# Mutating a nanobody against PqqD

A tyrosine in a loop just beyond a helix marks one edge of the site on the target, coenzyme PQQ synthesis protein D (PqqD) from Desulfofustis. Beside it lies a leucine-rich helical surface bordered by charged side chains. The binder was a 122-residue nanobody (VHH). All structures and binding effects described here were computed, and none was measured experimentally.

Target sequence: MKNTAVPVVNPDYLVEQFDNEVVLFSLNGAEVVALNQTAHLVWRLCHEDLTVQEMIDLLSDTYPGQAEEIRADVLAALEKMAEHGIIELSDGS

Starting nanobody: QVQLVESGGGLVQAGGSLRLSCAASGSDFKILAMGWYRQAPGKQRELVAVIFKGVEPIYADSVEGRSTISSDNAKNTVYLQLSSLKPEDTAVYYCNAKAVRRGGRSELGAYWGQGTQVTVSS

The predicted pose of the binder on its target:
Amino acid sequence: MKNTAVPVVNPDYLVEQFDNEVVLFSLNGAEVVALNQTAHLVWRLCHEDLTVQEMIDLLSDTYPGQAEEIRADVLAALEKMAEHGIIELSDGS
Amino acid sequence: QVQLVESGGGLVQAGGSLRLSCAASGSDFKILAMGWYRQAPGKQRELVAVIFKGVEPIYADSVEGRSTISSDNAKNTVYLQLSSLKPEDTAVYYCNAKAVRRGGRSELGAYWGQGTQVTVSS
């Protein structure tokens, strides 16, 4: 996954939020994916036309002292969402 | 450029409450998150609470259960309600915004207010 890539959300997923859970489901009801708090935040940031590196930088600035954990968590969340088709990665061109 | 103006600080007795406000102004920016940080004398600046658009607020452990962050998106204003205040909460509280520049190329920036003093007496 390139740090210059720009995640693009699949518009066929909707979010539903419960007390302790965030769940994405496809409009046709065939896919249901639970997101932890970090993955939910990353998914929301995918709506903002940010590169992977910009996303990591934003979160590292917000939560100082956790840069290595944040990078790992962001990359893991993006990879999982891409595998399920929740996002696509573009080259940013 | 985004400008941030904090208000609501002051002197309060332990166990009391304060409501901090931060108004953002500027053109050609989209605000992605607003939040509050604080810095006590001799300590590093630390996160208090942050709210990203469309996401549940995130709080530092030291203030969880004693603070509420909220936003009024129509006014580009964020509020921090602090309750059950302790002398350890004494600090300068800074508003922060994360924003992208509209038009052309996106450019992510972080913006800070000048700070508002909160002093909690025992």

Residues are numbered sequentially along each chain, without an antibody numbering scheme. Initially, the target's tyrosine, Y63, rested against binder L47, V50 and I58. Binder F52, in CDR2, covered target L41, L45, L58, L59 and T62, while framework Y37 hydrogen-bonded to the backbone of T62. Binder K30 and K98 formed salt bridges with target E48 and D61, respectively. Each candidate was compared with its parent, the best design up to that point.

## V55F, L108F and A110D

Together, V55F, L108F and A110D left the ranking about the same. In CDR2, F55 added target Q37 and H40 to the valine's contacts with L41 and R44. In CDR3, F108 reached target D57 as well as L58. However, D110 placed a negative charge near target D61, the K98 salt bridge disappeared, and binder V50 and I58 lost touch with Y63. Gains and losses may have cancelled, and the parent was retained.

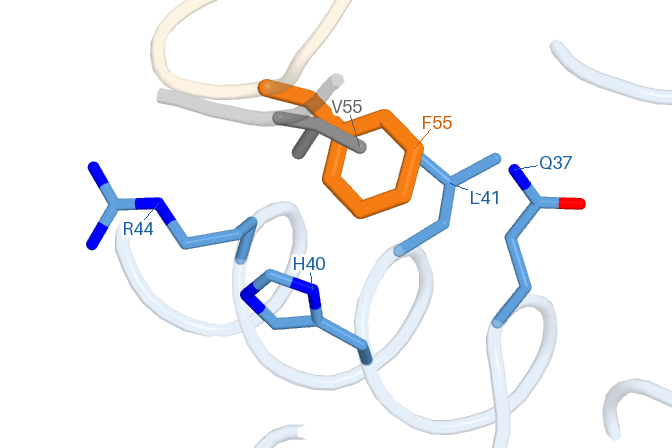
V55F beside target Q37, H40, L41 and R44, with the old side chain gray, the new one orange and target residues blue. Only one of the repeated predictions is pictured each time, with dashes for its possible hydrogen bonds; the text follows the consensus of the predictions, so the two can differ.

## L32I, E56R and E107P

The candidate carrying L32I, E56R and E107P ranked better and became the parent. In CDR2, E56 had only grazed target Q17, whereas R56 hydrogen-bonded to the backbone of D19. A long, positive side chain plausibly suits this acidic loop better than glutamate does. I32 in CDR1 kept the contact with target E48 and added L58, while neither residue at CDR3 position 107 made steady contact. This comparison could not apportion the gain.

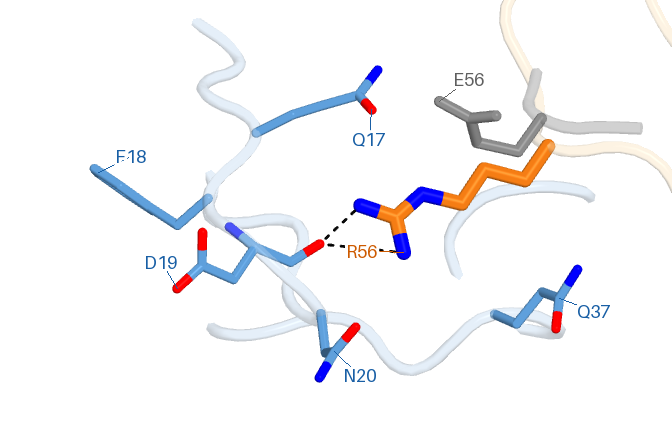
E56R with target Q17, F18, D19, N20 and Q37.

## L108P

L108P alone was predicted to be advantageous and was carried forward. The leucine had touched only target L58, but the proline lay against L50, E54 and L58. Its compact, nonpolar ring appeared to fit this patch, and it may also have steadied CDR3 by restricting the backbone.

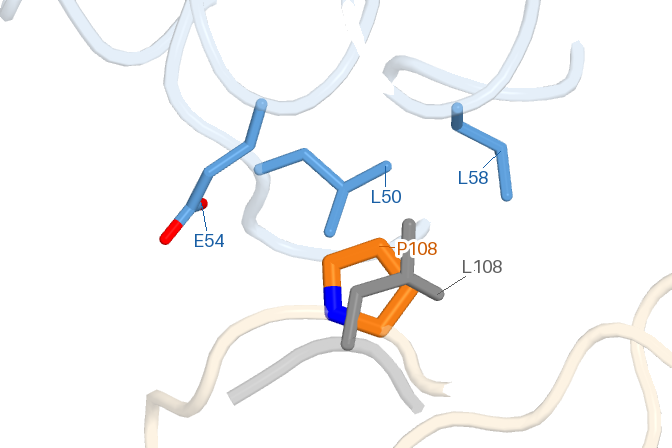
L108P with target L50, E54 and L58.

## G54Y, V55L and R56N

With G54Y, V55L and R56N, all in CDR2, the modelled interaction got weaker, so the parent stayed. Y54 leaned against target R44, but the glycine's backbone hydrogen bond to Q17 was gone, as was that from binder K53 to R44. L55 kept target H40 and L41 but lost R44. The shorter N56 merely brushed D19 and N20. The new aromatic contact apparently did not make up for the lost hydrogen bonds.

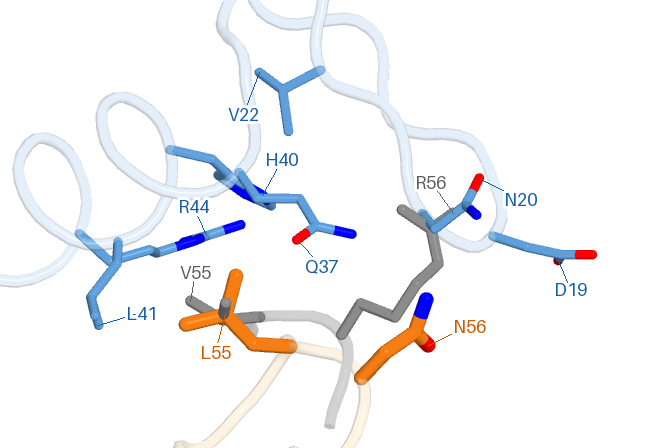
V55L and R56N near target D19, N20, H40, L41 and R44.

## I32V, V55T and S106G

Combining I32V, V55T and S106G gave a far worse ranking, and none was kept. V32 still touched target E48, and T55 still touched H40, L41 and R44, although it brought a hydroxyl to a partly nonpolar surface. G106 lost the serine's marginal contact with target E54, and neighbouring R105 lost its salt bridge to that residue. Glycine may have loosened CDR3, but these modest changes did not fully explain so large a drop.

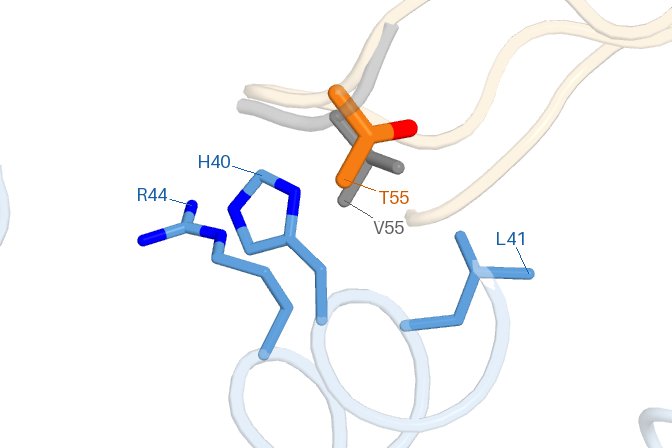
V55T with target H40, L41 and R44.

## I32V, V55L and R56G

By the model, the candidate with I32V, V55L and R56G was far less likely to bind, and it was discarded. It could not be placed reliably on the target, so its contacts were unknown. Glycine removed the side chain that had reached the backbone of target D19. The residues facing target E48 and the H40, L41 and R44 patch also changed, leaving the cause unresolved.

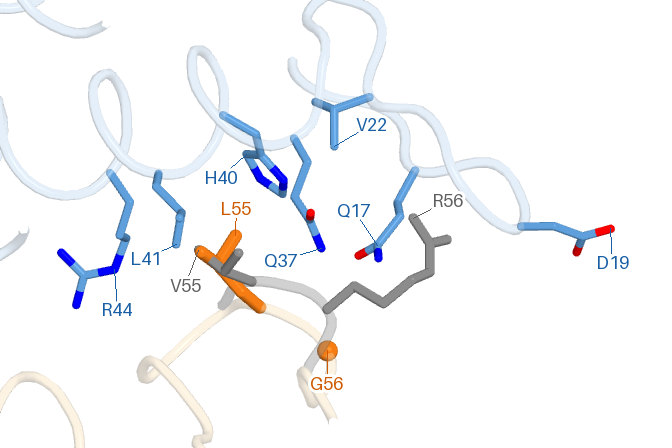
V55L and R56G near target D19, Q37, H40, L41 and R44.

## G104R and A110V

The CDR3 mutations G104R and A110V were predicted to be tolerated, with no clear gain, and were not adopted. Position 104 made no lasting target contact as either glycine or arginine. The larger V110 settled against target D61, which alanine had only skimmed, but a nonpolar group probably gains little beside a carboxylate.

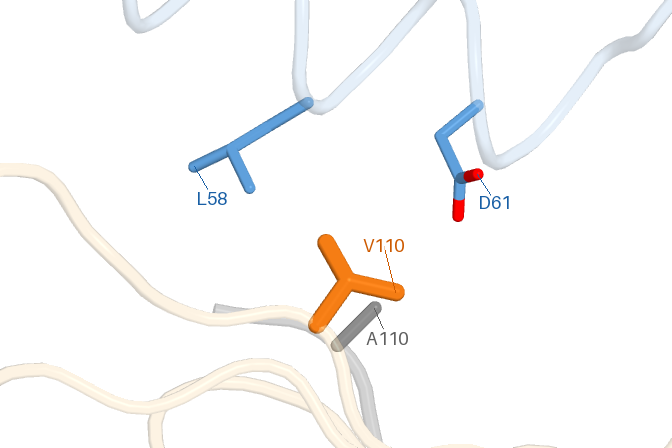
A110V with target L58 and D61.

## F52L, R105K and A110P

F52L, R105K and A110P together were predicted to be highly damaging, and the parent stood. No dependable binding arrangement emerged. In the parent, F52 spanned target L41, L45, L58, L59 and T62, a surface that leucine might fill less completely. R105 lay against target D49 and paired with E54, and lysine kept its charge but not its broad guanidinium group. Proline at 110, near target D61, could also have distorted CDR3.

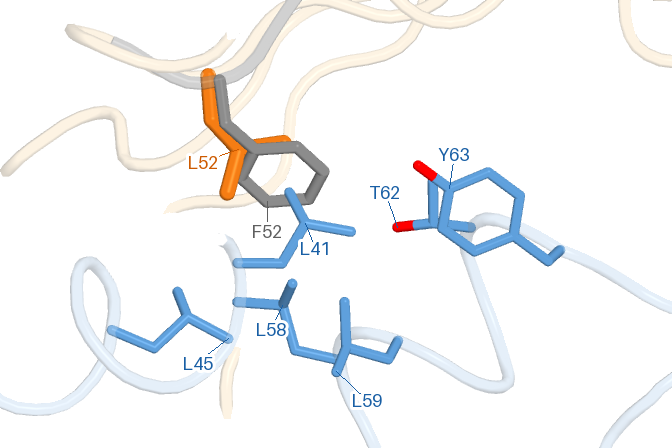
F52L with target L41, L45, L58, L59, T62 and Y63.

## V50A, R56F and P107L

The combination of V50A, R56F and P107L ranked far below the parent and was dropped. Its position on the target was uncertain. Alanine shortened the CDR2 side chain that had met target T62 and Y63, and phenylalanine could not donate the arginine's hydrogen bond to D19. P107 had been only at the fringe of target E54, so the CDR2 changes seemed likelier causes.

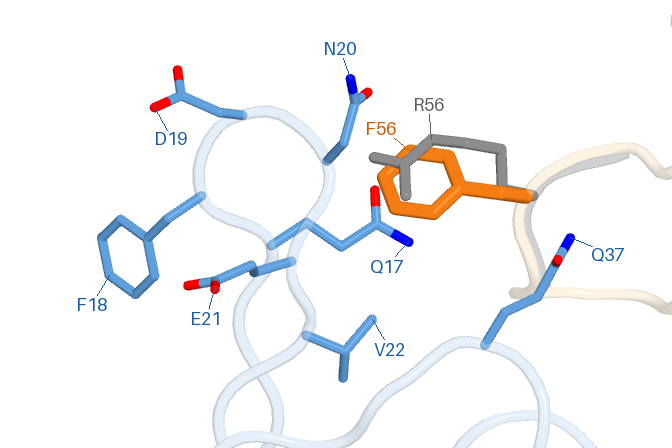
R56F beside target Q17, F18, D19, N20 and Q37.

## I32L, K53T and R102A

The ranking hardly moved with I32L, K53T and R102A, and the parent was unchanged. Leucine touched target E48 as isoleucine had. T53 in CDR2 preserved the hydrogen bond to target R44, consistent with that bond coming from the binder's backbone. Position 102 in CDR3 stayed clear of the target both before and after.

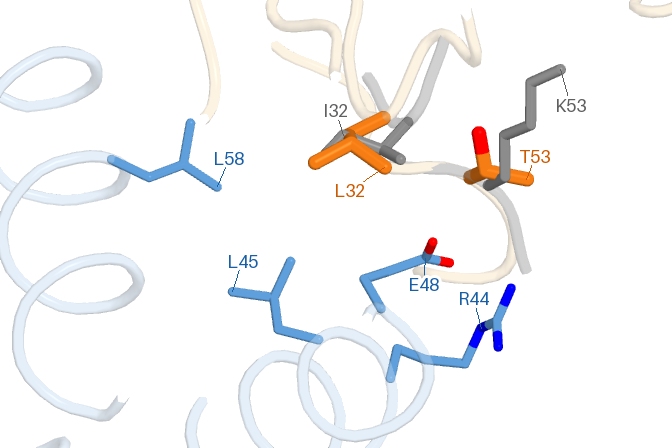
I32L and K53T with target R44, L45, E48 and L58.

## F52T, P107I and A110Y

The candidate with F52T, P107I and A110Y was predicted to bind far more weakly and was set aside. The model gave it no trustworthy orientation. Small, polar threonine would be a poor substitute for a phenyl ring among the target's leucines. The CDR3 mutations put bulkier groups near target E54 and D61 and may have contributed.

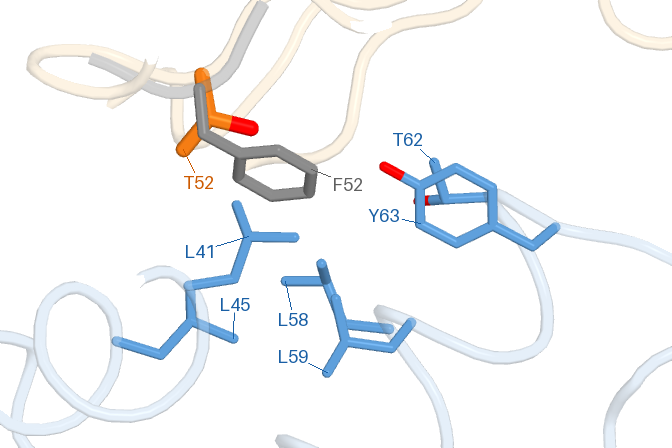
F52T with target L41, L45, L58, L59, T62 and Y63.

## I32L and I58S

With I32L and I58S, the modelled interaction got stronger, and this candidate became the parent. The restored L32 kept the contact with target E48. In CDR2, I58 had rested against target Q37 and Y63, while S58 stayed against Y63 and hydrogen-bonded to it. Binder R56 gained a backbone hydrogen bond to Q37, although V55 lost H40. A small hydroxyl-bearing residue suits a tyrosine partner, making I58S the likelier contributor, though it was not tested alone.

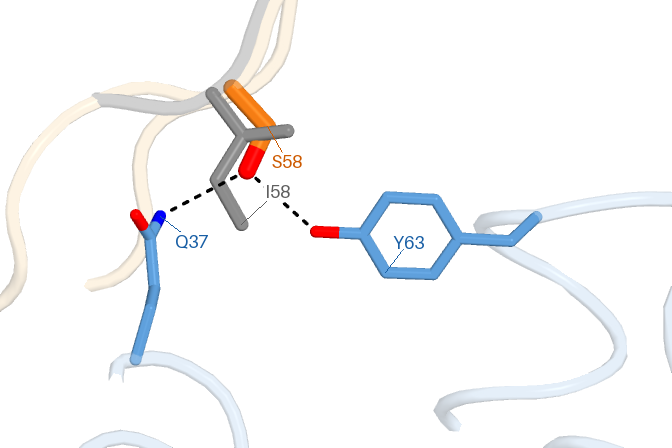
I58S with target Q37 and Y63.

## P57T, S58F and A110P

P57T, S58F and A110P ranked far worse as a set and were not retained. The complex could not be modelled with confidence. Phenylalanine removed the hydroxyl that had bonded to target Y63 and may have crowded that residue. Removing the CDR2 proline near target Q37 and adding one in CDR3 near D61 could also have reshaped both loops.

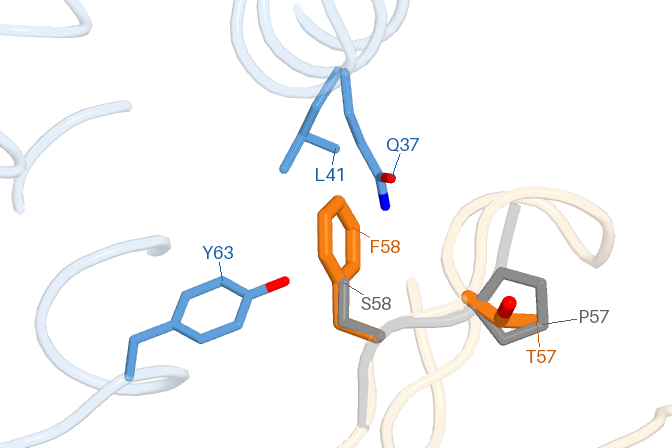
S58F and P57T with target Q37, L41 and Y63, the variant being laid onto the parent's pose.

## V55W

V55W on its own was predicted to bind more weakly, so valine remained. Valine had touched target L41 and R44. Tryptophan also reached Q37 and H40, hydrogen-bonding to H40 and the backbone of Q37, and binder G54 gained a backbone bond to R44. Yet R56 lost its backbone bond to Q37, and P108 lost target L58. The bulky ring may have shifted the nanobody, enlarging the local contact at the expense of the wider fit.

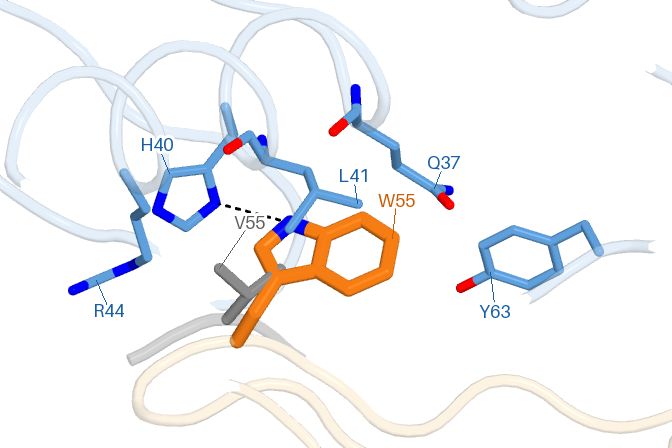
V55W with target Q37, H40, L41, R44 and Y63.

## R56I and P57L

The CDR2 pair R56I and P57L was predicted to be severely damaging and was rejected. I56 kept the backbone hydrogen bond to target Q37 but lost the arginine's contacts with D19 and N20. L57 reached target L41, and binder K53 gained a salt bridge with E48, but V55 lost L41 and F52 lost target L58. This suggested both a missing polar anchor and a displaced loop.

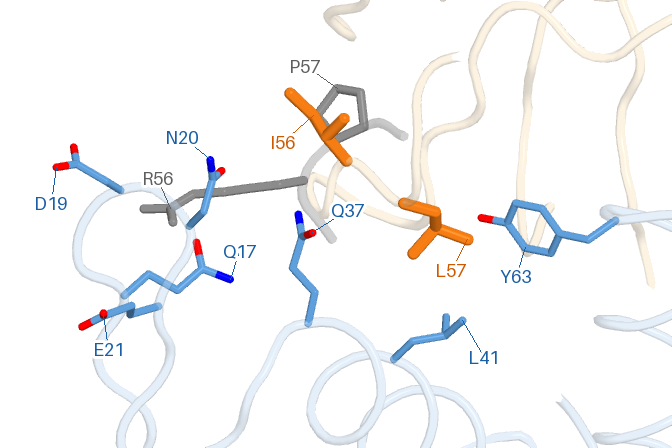
R56I and P57L near target D19, N20, Q37, L41 and Y63.

## P107E

Reverting P107E made no clear difference to the ranking, and the parent kept its proline. Glutamate lay against target E54 as proline had, but brought a like charge near D57, while binder F52 and P108 lost target L58. These changes did not explain the level outcome, which suggested that proline was not essential here.

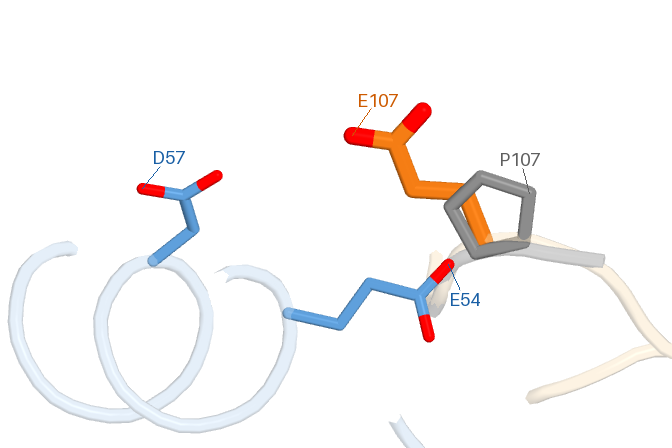
P107E with target E54 and D57.

## D28G

D28G, in CDR1, was predicted to be neutral and was not carried forward. Neither residue made sustained contact with the target, so removing the charge apparently mattered little.

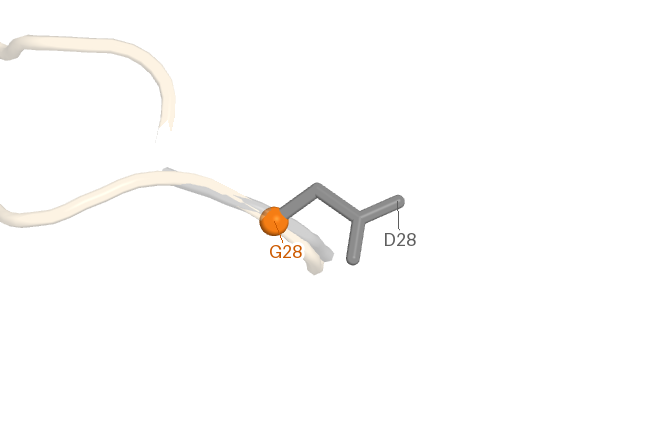
D28G, with no target residue close enough to be drawn.

## V50I and S58T

The candidate with V50I and S58T ranked level with the parent, which was retained. I50 touched target T62 and Y63 as valine had, and T58 preserved the hydrogen bond to Y63. Binder R56 gained a bond to the backbone of target F18, while K98 lost its close packing with D61. Each mutation kept the original chemistry, and there appeared to be room for the extra carbon.

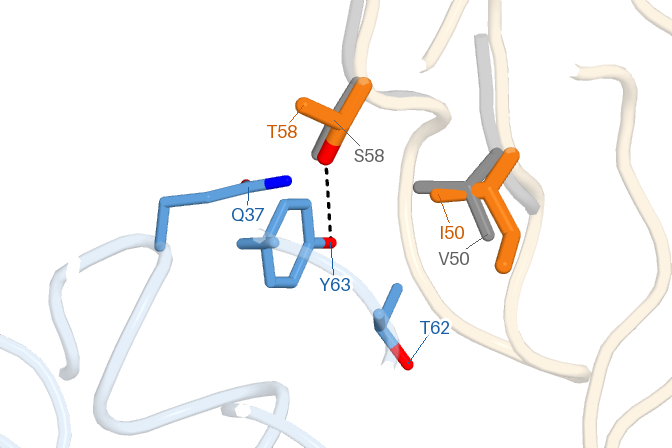
S58T and V50I with target Q37, T62 and Y63.

## S106V

S106V left the modelled interaction essentially unchanged and was not adopted. Serine had been marginally in touch with target E54, and valine made no persistent contact, suggesting that this CDR3 side chain contributed little directly.

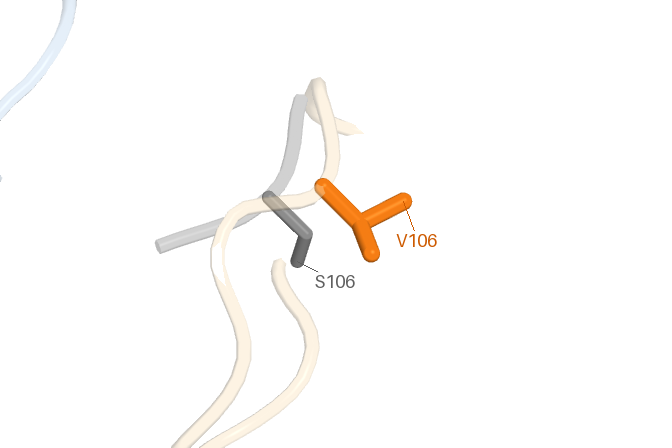
S106V, with no target residue near enough to appear.

## The resulting design and what the target favors

The best design overall came from the I32L and I58S candidate. It differed from the start by E56R, I58S, E107P and L108P, ranked far better, and had a confidently predicted interface.

Final nanobody: QVQLVESGGGLVQAGGSLRLSCAASGSDFKILAMGWYRQAPGKQRELVAVIFKGVRPSYADSVEGRSTISSDNAKNTVYLQLSSLKPEDTAVYYCNAKAVRRGGRSPPGAYWGQGTQVTVSS

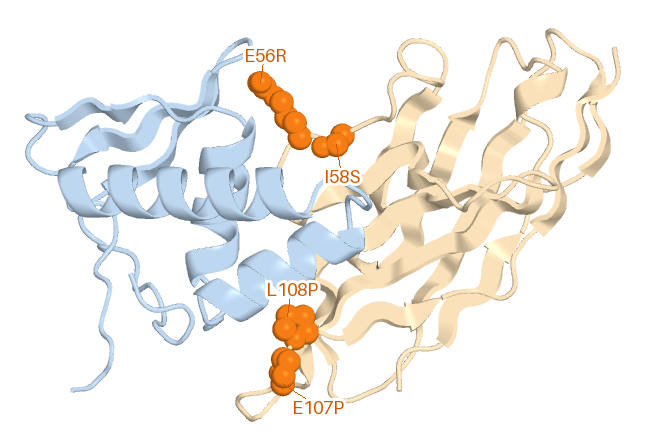
The whole final complex, with the target pale blue, the binder pale orange and side chains that differ from the start as orange spheres.

The predictions favor a nonpolar centre with well-placed polar contacts around it. Binder F52 covered the target's leucine-rich surface, and both candidates that replaced it ranked far worse, though each carried other mutations. Around target T62 and Y63, the model favors valine or isoleucine at binder position 50 and serine or threonine at 58, alongside framework Y37 and L47. Arginine is preferred at 56, reaching target D19 and N20. Proline at 108, against target L50, E54 and L58, was the only mutation shown to help by itself. Binder K30, K98 and R105 supplied positive partners for target E48, D61 and E54, although their individual worth was not isolated.

The predictions argue against tryptophan at binder position 55, where no replacement candidate outranked valine despite sometimes making broader contact. More tentatively, because the mutations came in groups, they disfavor replacing R56 or P57, a bulky ring at 58, valine at 32 and proline at 110. Changes at binder positions 28, 102 and 104, away from the target, appeared tolerated but brought no predicted gain.